# Fitting a nanobody to a YlxR family protein

A helix that mixes charged and nonpolar side chains poses a chemical problem for a binder. Covering its hydrocarbon surface is favorable, but any charge covered along with it loses water and needs a new partner. The YlxR family protein from Bacillota presents such a helix, next to a basic loop, and the binder here is a 120-residue nanobody. All structures and effects on binding below are a model's predictions, not measurements.

Target sequence: MDAGNKNPGGAGAPKKDSQPKKKTKRVPERRCIGCGETKPKPELIRVVRSPDGEVFIDPTGKKSGRGAYICRKSTCLKRSFKSKQLGRNLNCGIPEEVLKRLSEEIADVLAAGESTK

Starting nanobody: EVQLAESGGGLVEPGGSLRLSCAASGRTSGIVSMGWGRQAPGKQRELVATISSSGSTYYVDSVKGRFTISRDNAKNTVYLQMNSLKPEDTAVYYCNAVRIENDYFQPPSWGQGTQVTVSS

Modelled complex:
């Protein structure tokens, strides 16, 4: 019994080469420390503890210090605080007034970063 | 969606004053911050001042001491009192609002803008 369909060959149509090769970098992903989901980095907000010990929102991702990522979701910031993941990831205590200030900084960052539309 | 209506722009001499107003209407629940950005010709829009729902304020350094942002909670309206105006303050001023809906920060909403011109 001859299997007939073996080696139909690589006689595929020539590929249409419409573009020079582009290096398409995949978008880095990070895990949200609030909900645990992994998302593309632009969908997340970095919280950083500077070498001087100050905790703030890092909109560029380039500030020196210990960092962690959270979703653009207010409950993820709250969860990370209540679960102590925020303090653990930044290796410091996080007072409640700092949590409130971080939420307000997120709003400011979004307004500043979205102004070009 | 939230709608933002600016007013109060105009032409003023250096050293003068203007007061901008921005009324929010439509989906105003969940607003956590309102504020002002400005865009001068040939430049990108920059954030000028914000006021949070709790009353915390922010000002860009170039306007500190000259501009004051305030809020009328009953009217969902924010004001920008601009004193000691300089030609460098010439720009279209845009109101913005940031809301939380369904536990997500939403993209900022922006108004149509009001022109402020400071020249002699």
């Amino acid at each position: 019994m001859d299997a007939g369909n073996k080696n139909p060959g690589g006689a595929g149509a020539p590929k249409k080469d419409s573009q020079p090769k582009k290096k398409t970098k995949r978008v880095p992903e990070r895990r949200c420390i609030g909900c645990g989901e992994t998302k593309p980095k632009p969908e997340l907000i970095r919280v950083v503890r500077s070498p001087d010990g100050e905790v703030f929102i890092d909109p560029t991702g380039k500030k020196s210090g210990r960092g962690a990522y959270i979703c653009r979701k207010s409950t993820c910031l709250k969860r990370s605080f209540k679960s102590k993941q925020l303090g653990r990831n930044l290796n410091c205590g996080i007072p409640e007034e700092v949590l409130k200030r971080l939420s307000e900084e997120i709003a400011d960052v979004l307004a500043a970063g979205e102004s070009t539309k | 969606e939230v709608q933002l209506a600016e007013s109060g722009g105009g032409l003023v001499e250096p050293g003068g004053s203007l007061r901008l107003s921005c009324a929010a209407s439509g989906r105003t629940s969940g607003i956590v911050s309102m504020g002002w950005g400005r865009q001068a010709p040939g430049k990108q829009r920059e954030l000028v001042a914000t006021i949070s729902s709790s009353g915390s304020t922010y000002y860009v350094d170039s306007v500190k001491g000259r501009f004051t942002i305030s809020r009328d909670n009953a009217k969902n309206t924010v004001y920008l009192q601009m004193n000691s105006l300089k030609p460098e303050d010439t720009a279209v001023y845009y109101c913005n609002a940031v809301r939380i809906e369904n536990d997500y920060f939403q993209p900022p909403s922006w108004g149509q803008g009001t022109q402020v011109t400071v020249s002699s």

Residues are numbered sequentially along each chain, not by an antibody scheme. Each trial mutates the parent, meaning the best design so far, and is judged against it.

## CDR3 and the groove beside the helix

Trial 1 combines F105H and P108A in the binder's CDR3, and the modelled interface deteriorates. In the parent, F105 lies against target K73, S74, I106 and L110, while P108 rests on L110, A111 and E114. The variant has no reliable pose, so its contacts are unknown. A more polar ring may suit the nonpolar I106 and L110 poorly, and losing proline may loosen the loop.

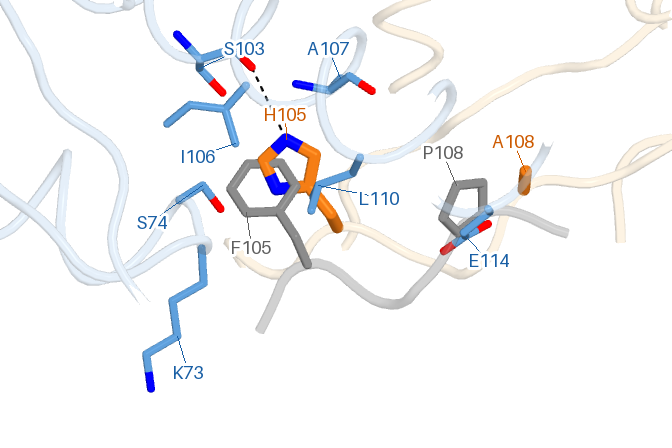
F105H and P108A near target K73, I106, L110 and E114, with old side chains gray, new ones orange and target residues blue. These views use one predicted model apiece and draw its polar contacts as dashes; the text counts only contacts that most of the models share.

Trial 2, V98R with F105A, is predicted to be damaging. Binder V98 normally touches A107 on the target helix. Arginine brings bulk and charge to that small nonpolar spot, while alanine removes the ring at 105. Either could explain why the model cannot place this variant with confidence.

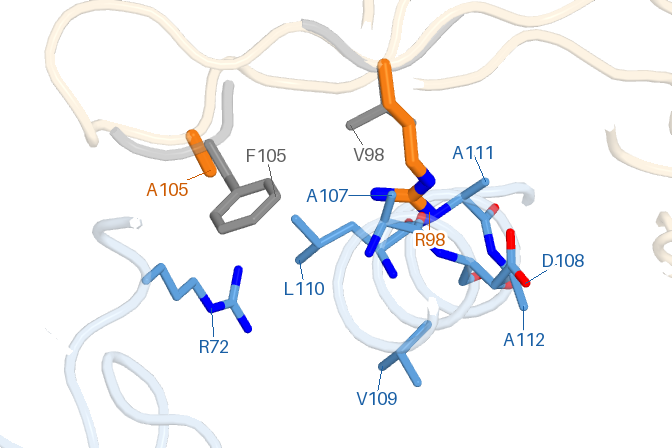
V98R and F105A, laid onto the parent's pose, near target A107, D108 and L110.

In trial 3, S52T and F105W are predicted to be tolerated, with no clear gain. In CDR2, T52 adds a hydrogen bond to target E104, which serine only touched. W105 keeps the contacts of phenylalanine and also reaches target R72, L77 and S103. The groove appears to have room for a larger ring, but the starting design remains the parent.

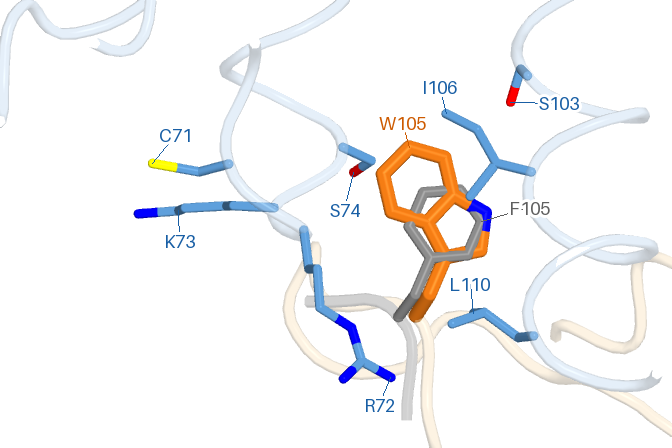
F105W among target R72, K73, S74, S103, I106 and L110.

Trial 4 pairs Y104V with F105T, which is expected to hurt. Binder Y104 lies along target K73, and an aromatic ring can pack well against the hydrocarbon stem of lysine. Two short, branched side chains probably cover less than the two rings did, though no dependable pose emerges to show it.

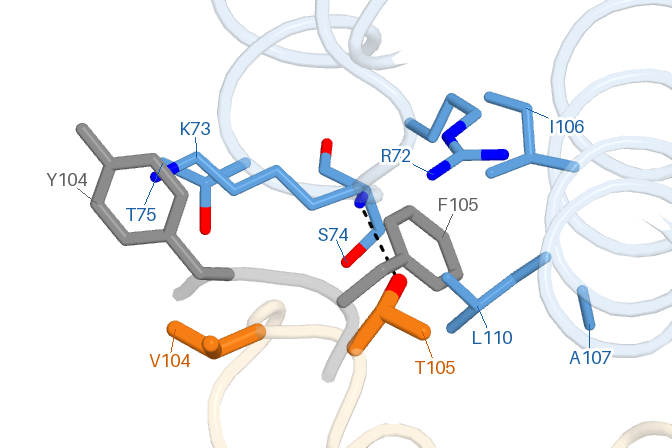
Y104V and F105T near target R72, K73, I106 and L110.

With S52D and Y104S in trial 5, the modelled interface deteriorates and the pose is uncertain. Aspartate puts a negative charge where serine touched target E104, inviting repulsion, and serine at 104 gives up the ring that covered target K73. The two effects cannot be separated.

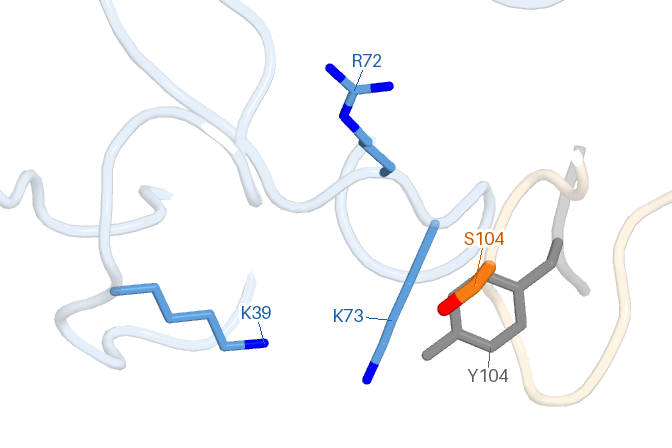
Y104S near target K39, R72 and K73.

Trial 6 makes D103N and F105L, a pair predicted to be damaging. Binder D103 touches target T75 and forms a backbone-to-backbone hydrogen bond with S74, which asparagine could in principle keep. Leucine is nonpolar but lacks the flat face of phenylalanine, so it may fit the groove less well. Without a trustworthy pose, this remains conjecture.

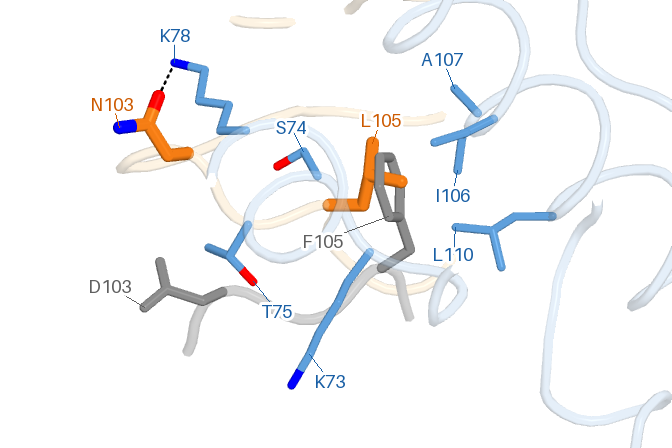
D103N and F105L near target K73, S74, T75, I106 and L110.

The mutations of trial 7, D103Y and P108G, are expected to hurt. Tyrosine may crowd the approach to target S74 and T75, while glycine removes the side chain that rested on L110 and makes CDR3 more flexible. The model finds no convincing placement.

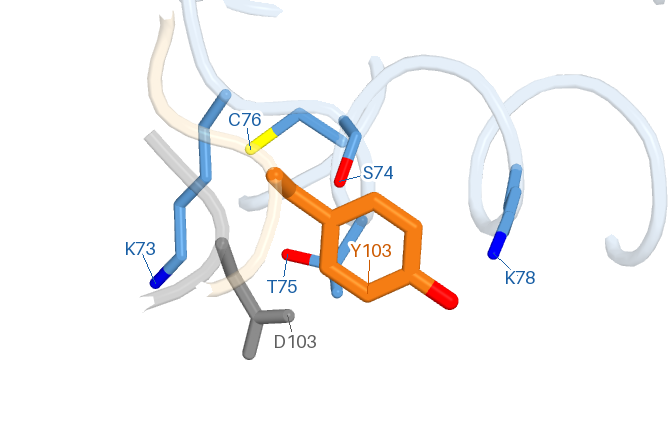
D103Y, laid onto the parent's pose, near target K73, S74, T75 and K78.

Trial 8 changes a single CDR3 residue, I100S, and is predicted to be damaging. Isoleucine only grazes target S74, so direct contact does not explain why the pose becomes uncertain. It may instead support the shape of the loop.

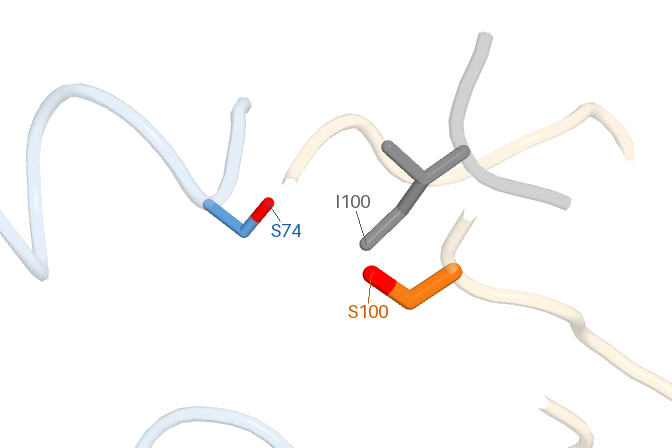
I100S beside target S74.

## CDR2 and the acidic face of the helix

Trial 9 introduces S52H and S54R, and the modelled interface improves greatly. Both serines had engaged only target E104. H52 now lies against E104 and D108 and hydrogen-bonds to D108. R54 trades a hydrogen bond for salt bridges with E97 and E104, and also packs against K100. The longer side chains span acids on several turns of the helix, a likely reason for the gain, although neither is tested alone. This variant becomes the parent.

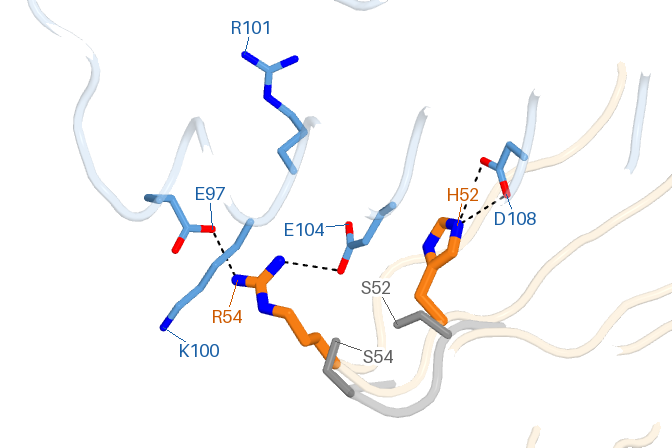
S52H and S54R facing target E97, K100, E104 and D108.

In trial 10, H52T with R54S is predicted to be severely damaging, and no firm pose remains. Short hydroxyl side chains cannot form the salt bridges to target E97 and E104, and threonine may not reach D108 as histidine does. This near reversal supports the value of the pair without dividing the credit.

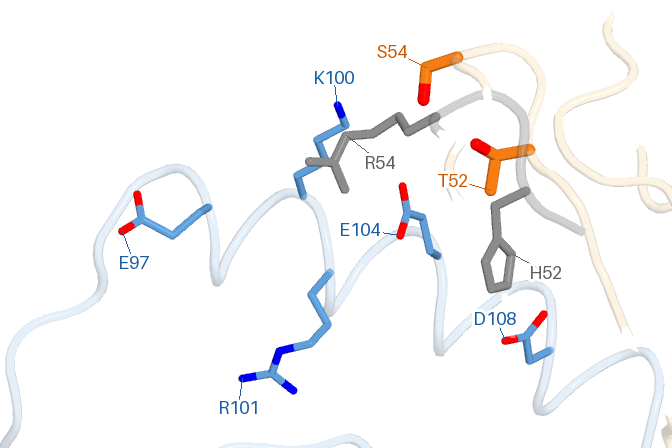
H52T and R54S facing target E97, K100, E104 and D108.

## The neighborhood of target A107 and D108

Trial 11, S33T in CDR1, is expected to hurt. Serine brushes target A107, and threonine brushes both A107 and D108, while binder T50 gains a hydrogen bond to D108. These small changes do not account for the outcome.

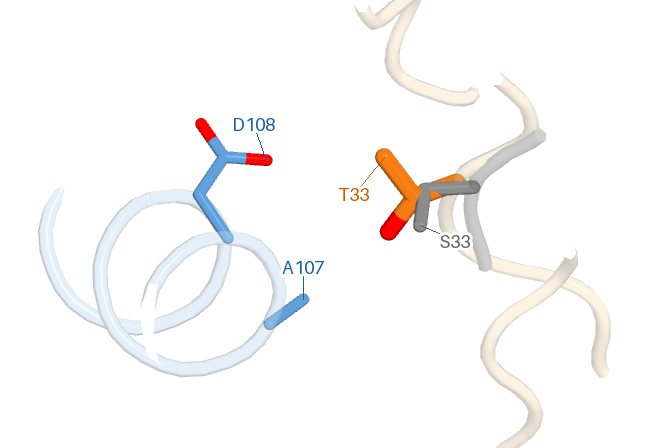
S33T beside target A107 and D108.

When trial 12 combines S33T with Y58R in CDR2, the modelled interface deteriorates. Y58 scarcely meets target D108, whereas R58 forms a salt bridge with it. Elsewhere, binder F105 loses contact with target A107. Since S33T is unfavorable alone, arginine cannot be blamed, but its salt bridge does not rescue the design.

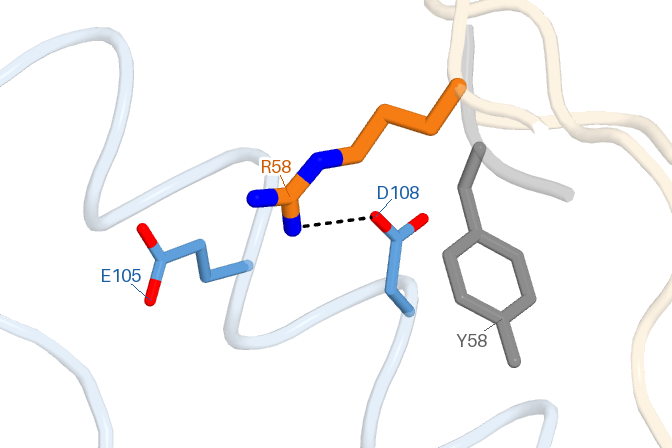
Y58R near target E105 and D108.

## Binder position 105 and its pocket

Trial 13 makes F105V alone, and it is predicted to be highly damaging. In this parent, F105 touches target K73, S74, I106, A107 and L110, and its backbone hydrogen-bonds to that of K73. With valine, the model loses confidence in the pose. This isolates position 105 and suggests that nonpolar character is not enough: the side chain must also fill the space between loop and helix.

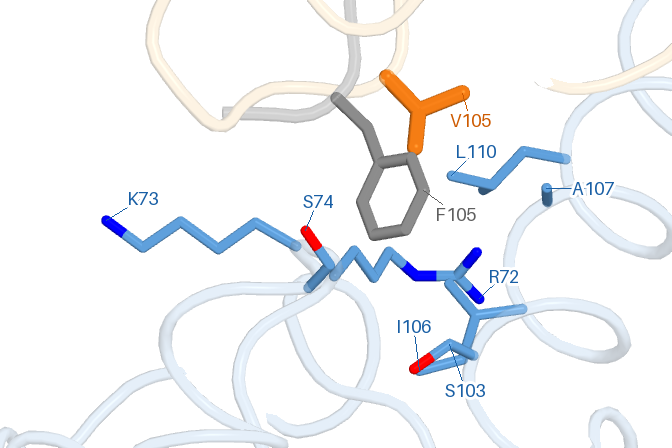
F105V among target K73, S74, I106, A107 and L110.

Trial 14, G30S with F105W, is predicted to be advantageous. Position 30 in CDR1 makes no steady target contact before or after. W105 extends to target I45, R72, L77 and S103, gives up A107, and shifts its backbone hydrogen bond from K73 to R72. Binder T50 also gains a hydrogen bond to D108. Fuller packing is the likeliest explanation, but an indirect effect of S30 is possible, and tryptophan brought no clear gain in the setting of trial 3. Both mutations carry forward.

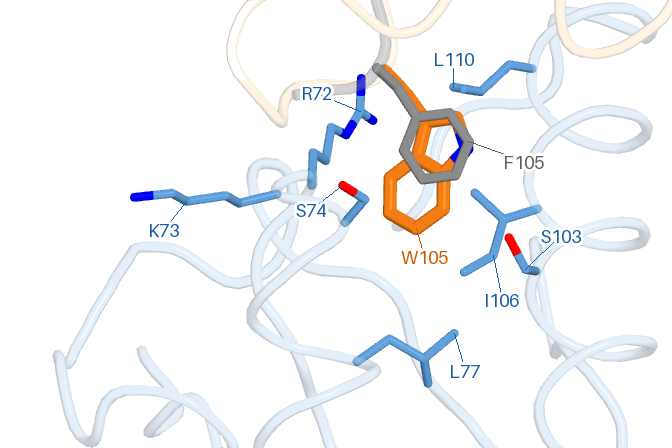
F105W among target R72, K73, L77, S103, I106 and L110.

For I100L and W105Y in trial 15, the modelled interface deteriorates. L100 rests more fully on target S74 than isoleucine did, and binder H52 gains packing against D108. Y105 keeps the backbone bond to R72 but loses I45, K73, L77 and S103. The smaller ring probably underfills the pocket, though leucine may contribute to the decline.

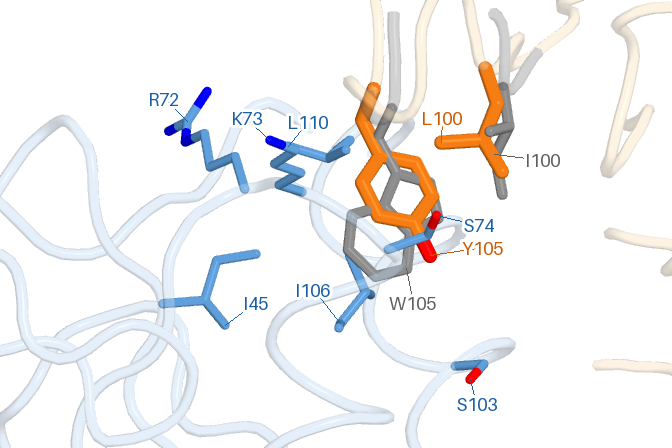
I100L and W105Y near target I45, R72, S74, I106 and L110.

## The flanks of the pocket

In trial 16, S33L and D103N are predicted to be tolerated, leaving the parent in place. L33 packs against target A107, D108 and A111, but binder L47 and T50 lose packing on D108, as does R54 on E104, so gains and losses may cancel. N103 loses contact with K73 yet keeps the backbone bonding to S74 and the contact with T75. The charge at 103 therefore seems dispensable here, which makes F105L the likelier cause of the outcome in trial 6.

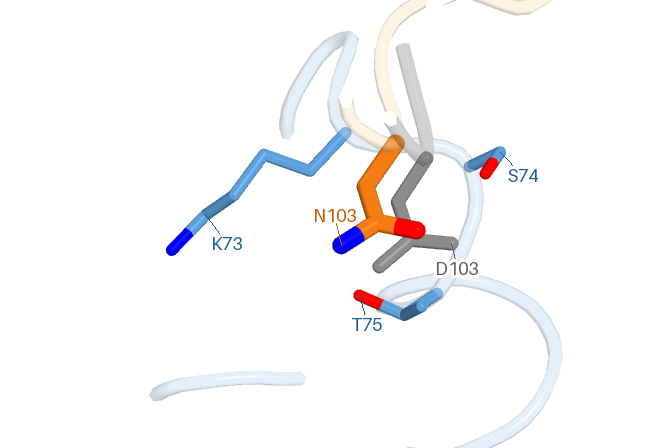
D103N beside target K73, S74 and T75.

Trial 17 makes P108L, which is expected to help, and the variant becomes the parent. Proline rested on target L110 and A111, whereas leucine only skims E114, so its own contacts do not explain the gain. Elsewhere, binder H52 gains packing on target D108, W105 on A107 and framework Y94 on T116, while L47 loses A112. Replacing proline may let the nanobody settle slightly differently.

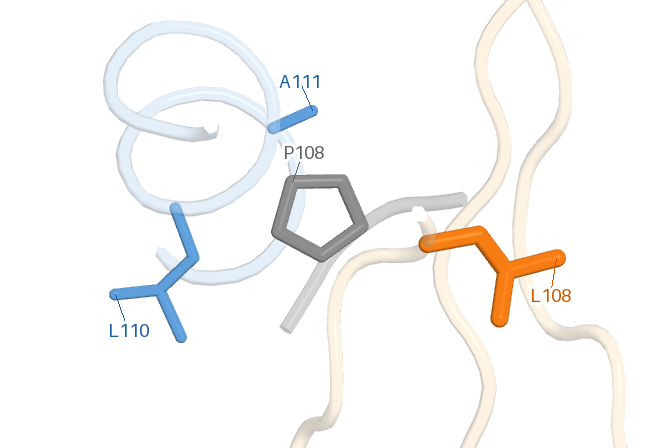
P108L near target L110 and A111.

## The assembled interface

The best design overall carries G30S, S52H, S54R, F105W and P108L. It is predicted to be far better than the start, and its modelled interface is a confident one.

Final nanobody: EVQLAESGGGLVEPGGSLRLSCAASGRTSSIVSMGWGRQAPGKQRELVATIHSRGSTYYVDSVKGRFTISRDNAKNTVYLQMNSLKPEDTAVYYCNAVRIENDYWQPLSWGQGTQVTVSS

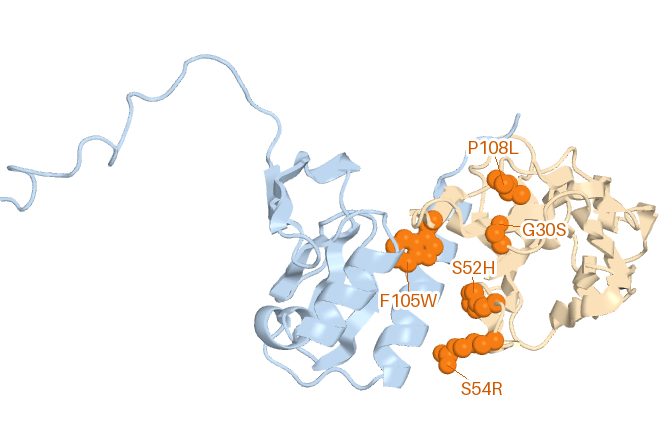
The whole final complex, with the target pale blue, the binder pale orange and side chains that differ from the start as orange spheres.

The predictions favor a large aromatic side chain at binder position 105, in the pocket lined by target I45, R72 to S74, L77, S103, I106, A107 and L110. Tryptophan fills it most fully. Valine does badly, and every variant with histidine, alanine, threonine, leucine or tyrosine there falls behind its parent, though each has a second mutation. Nearby, the favored design keeps Y104 against target R72 and K73, V98 on A107 and A111, and aspartate at 103, where asparagine also preserves the backbone bond to S74.

On the acidic face, the predictions favor histidine at 52 together with arginine at 54, engaging target E97, E104 and D108 even though R54 lies close to the like charge of K100. Binder T50 and S56 add hydrogen bonds to D108 and E104, and framework R45 and W110 bond to the target backbone at E114 and A111. Leucine is preferred to proline at binder position 108.

The changes to avoid, on these predictions, are shrinking the side chain at 105, returning both 52 and 54 to short residues, and placing serine at 100 or threonine at 33. An acid at 52 facing target E104 is also suspect, although it is never tested alone.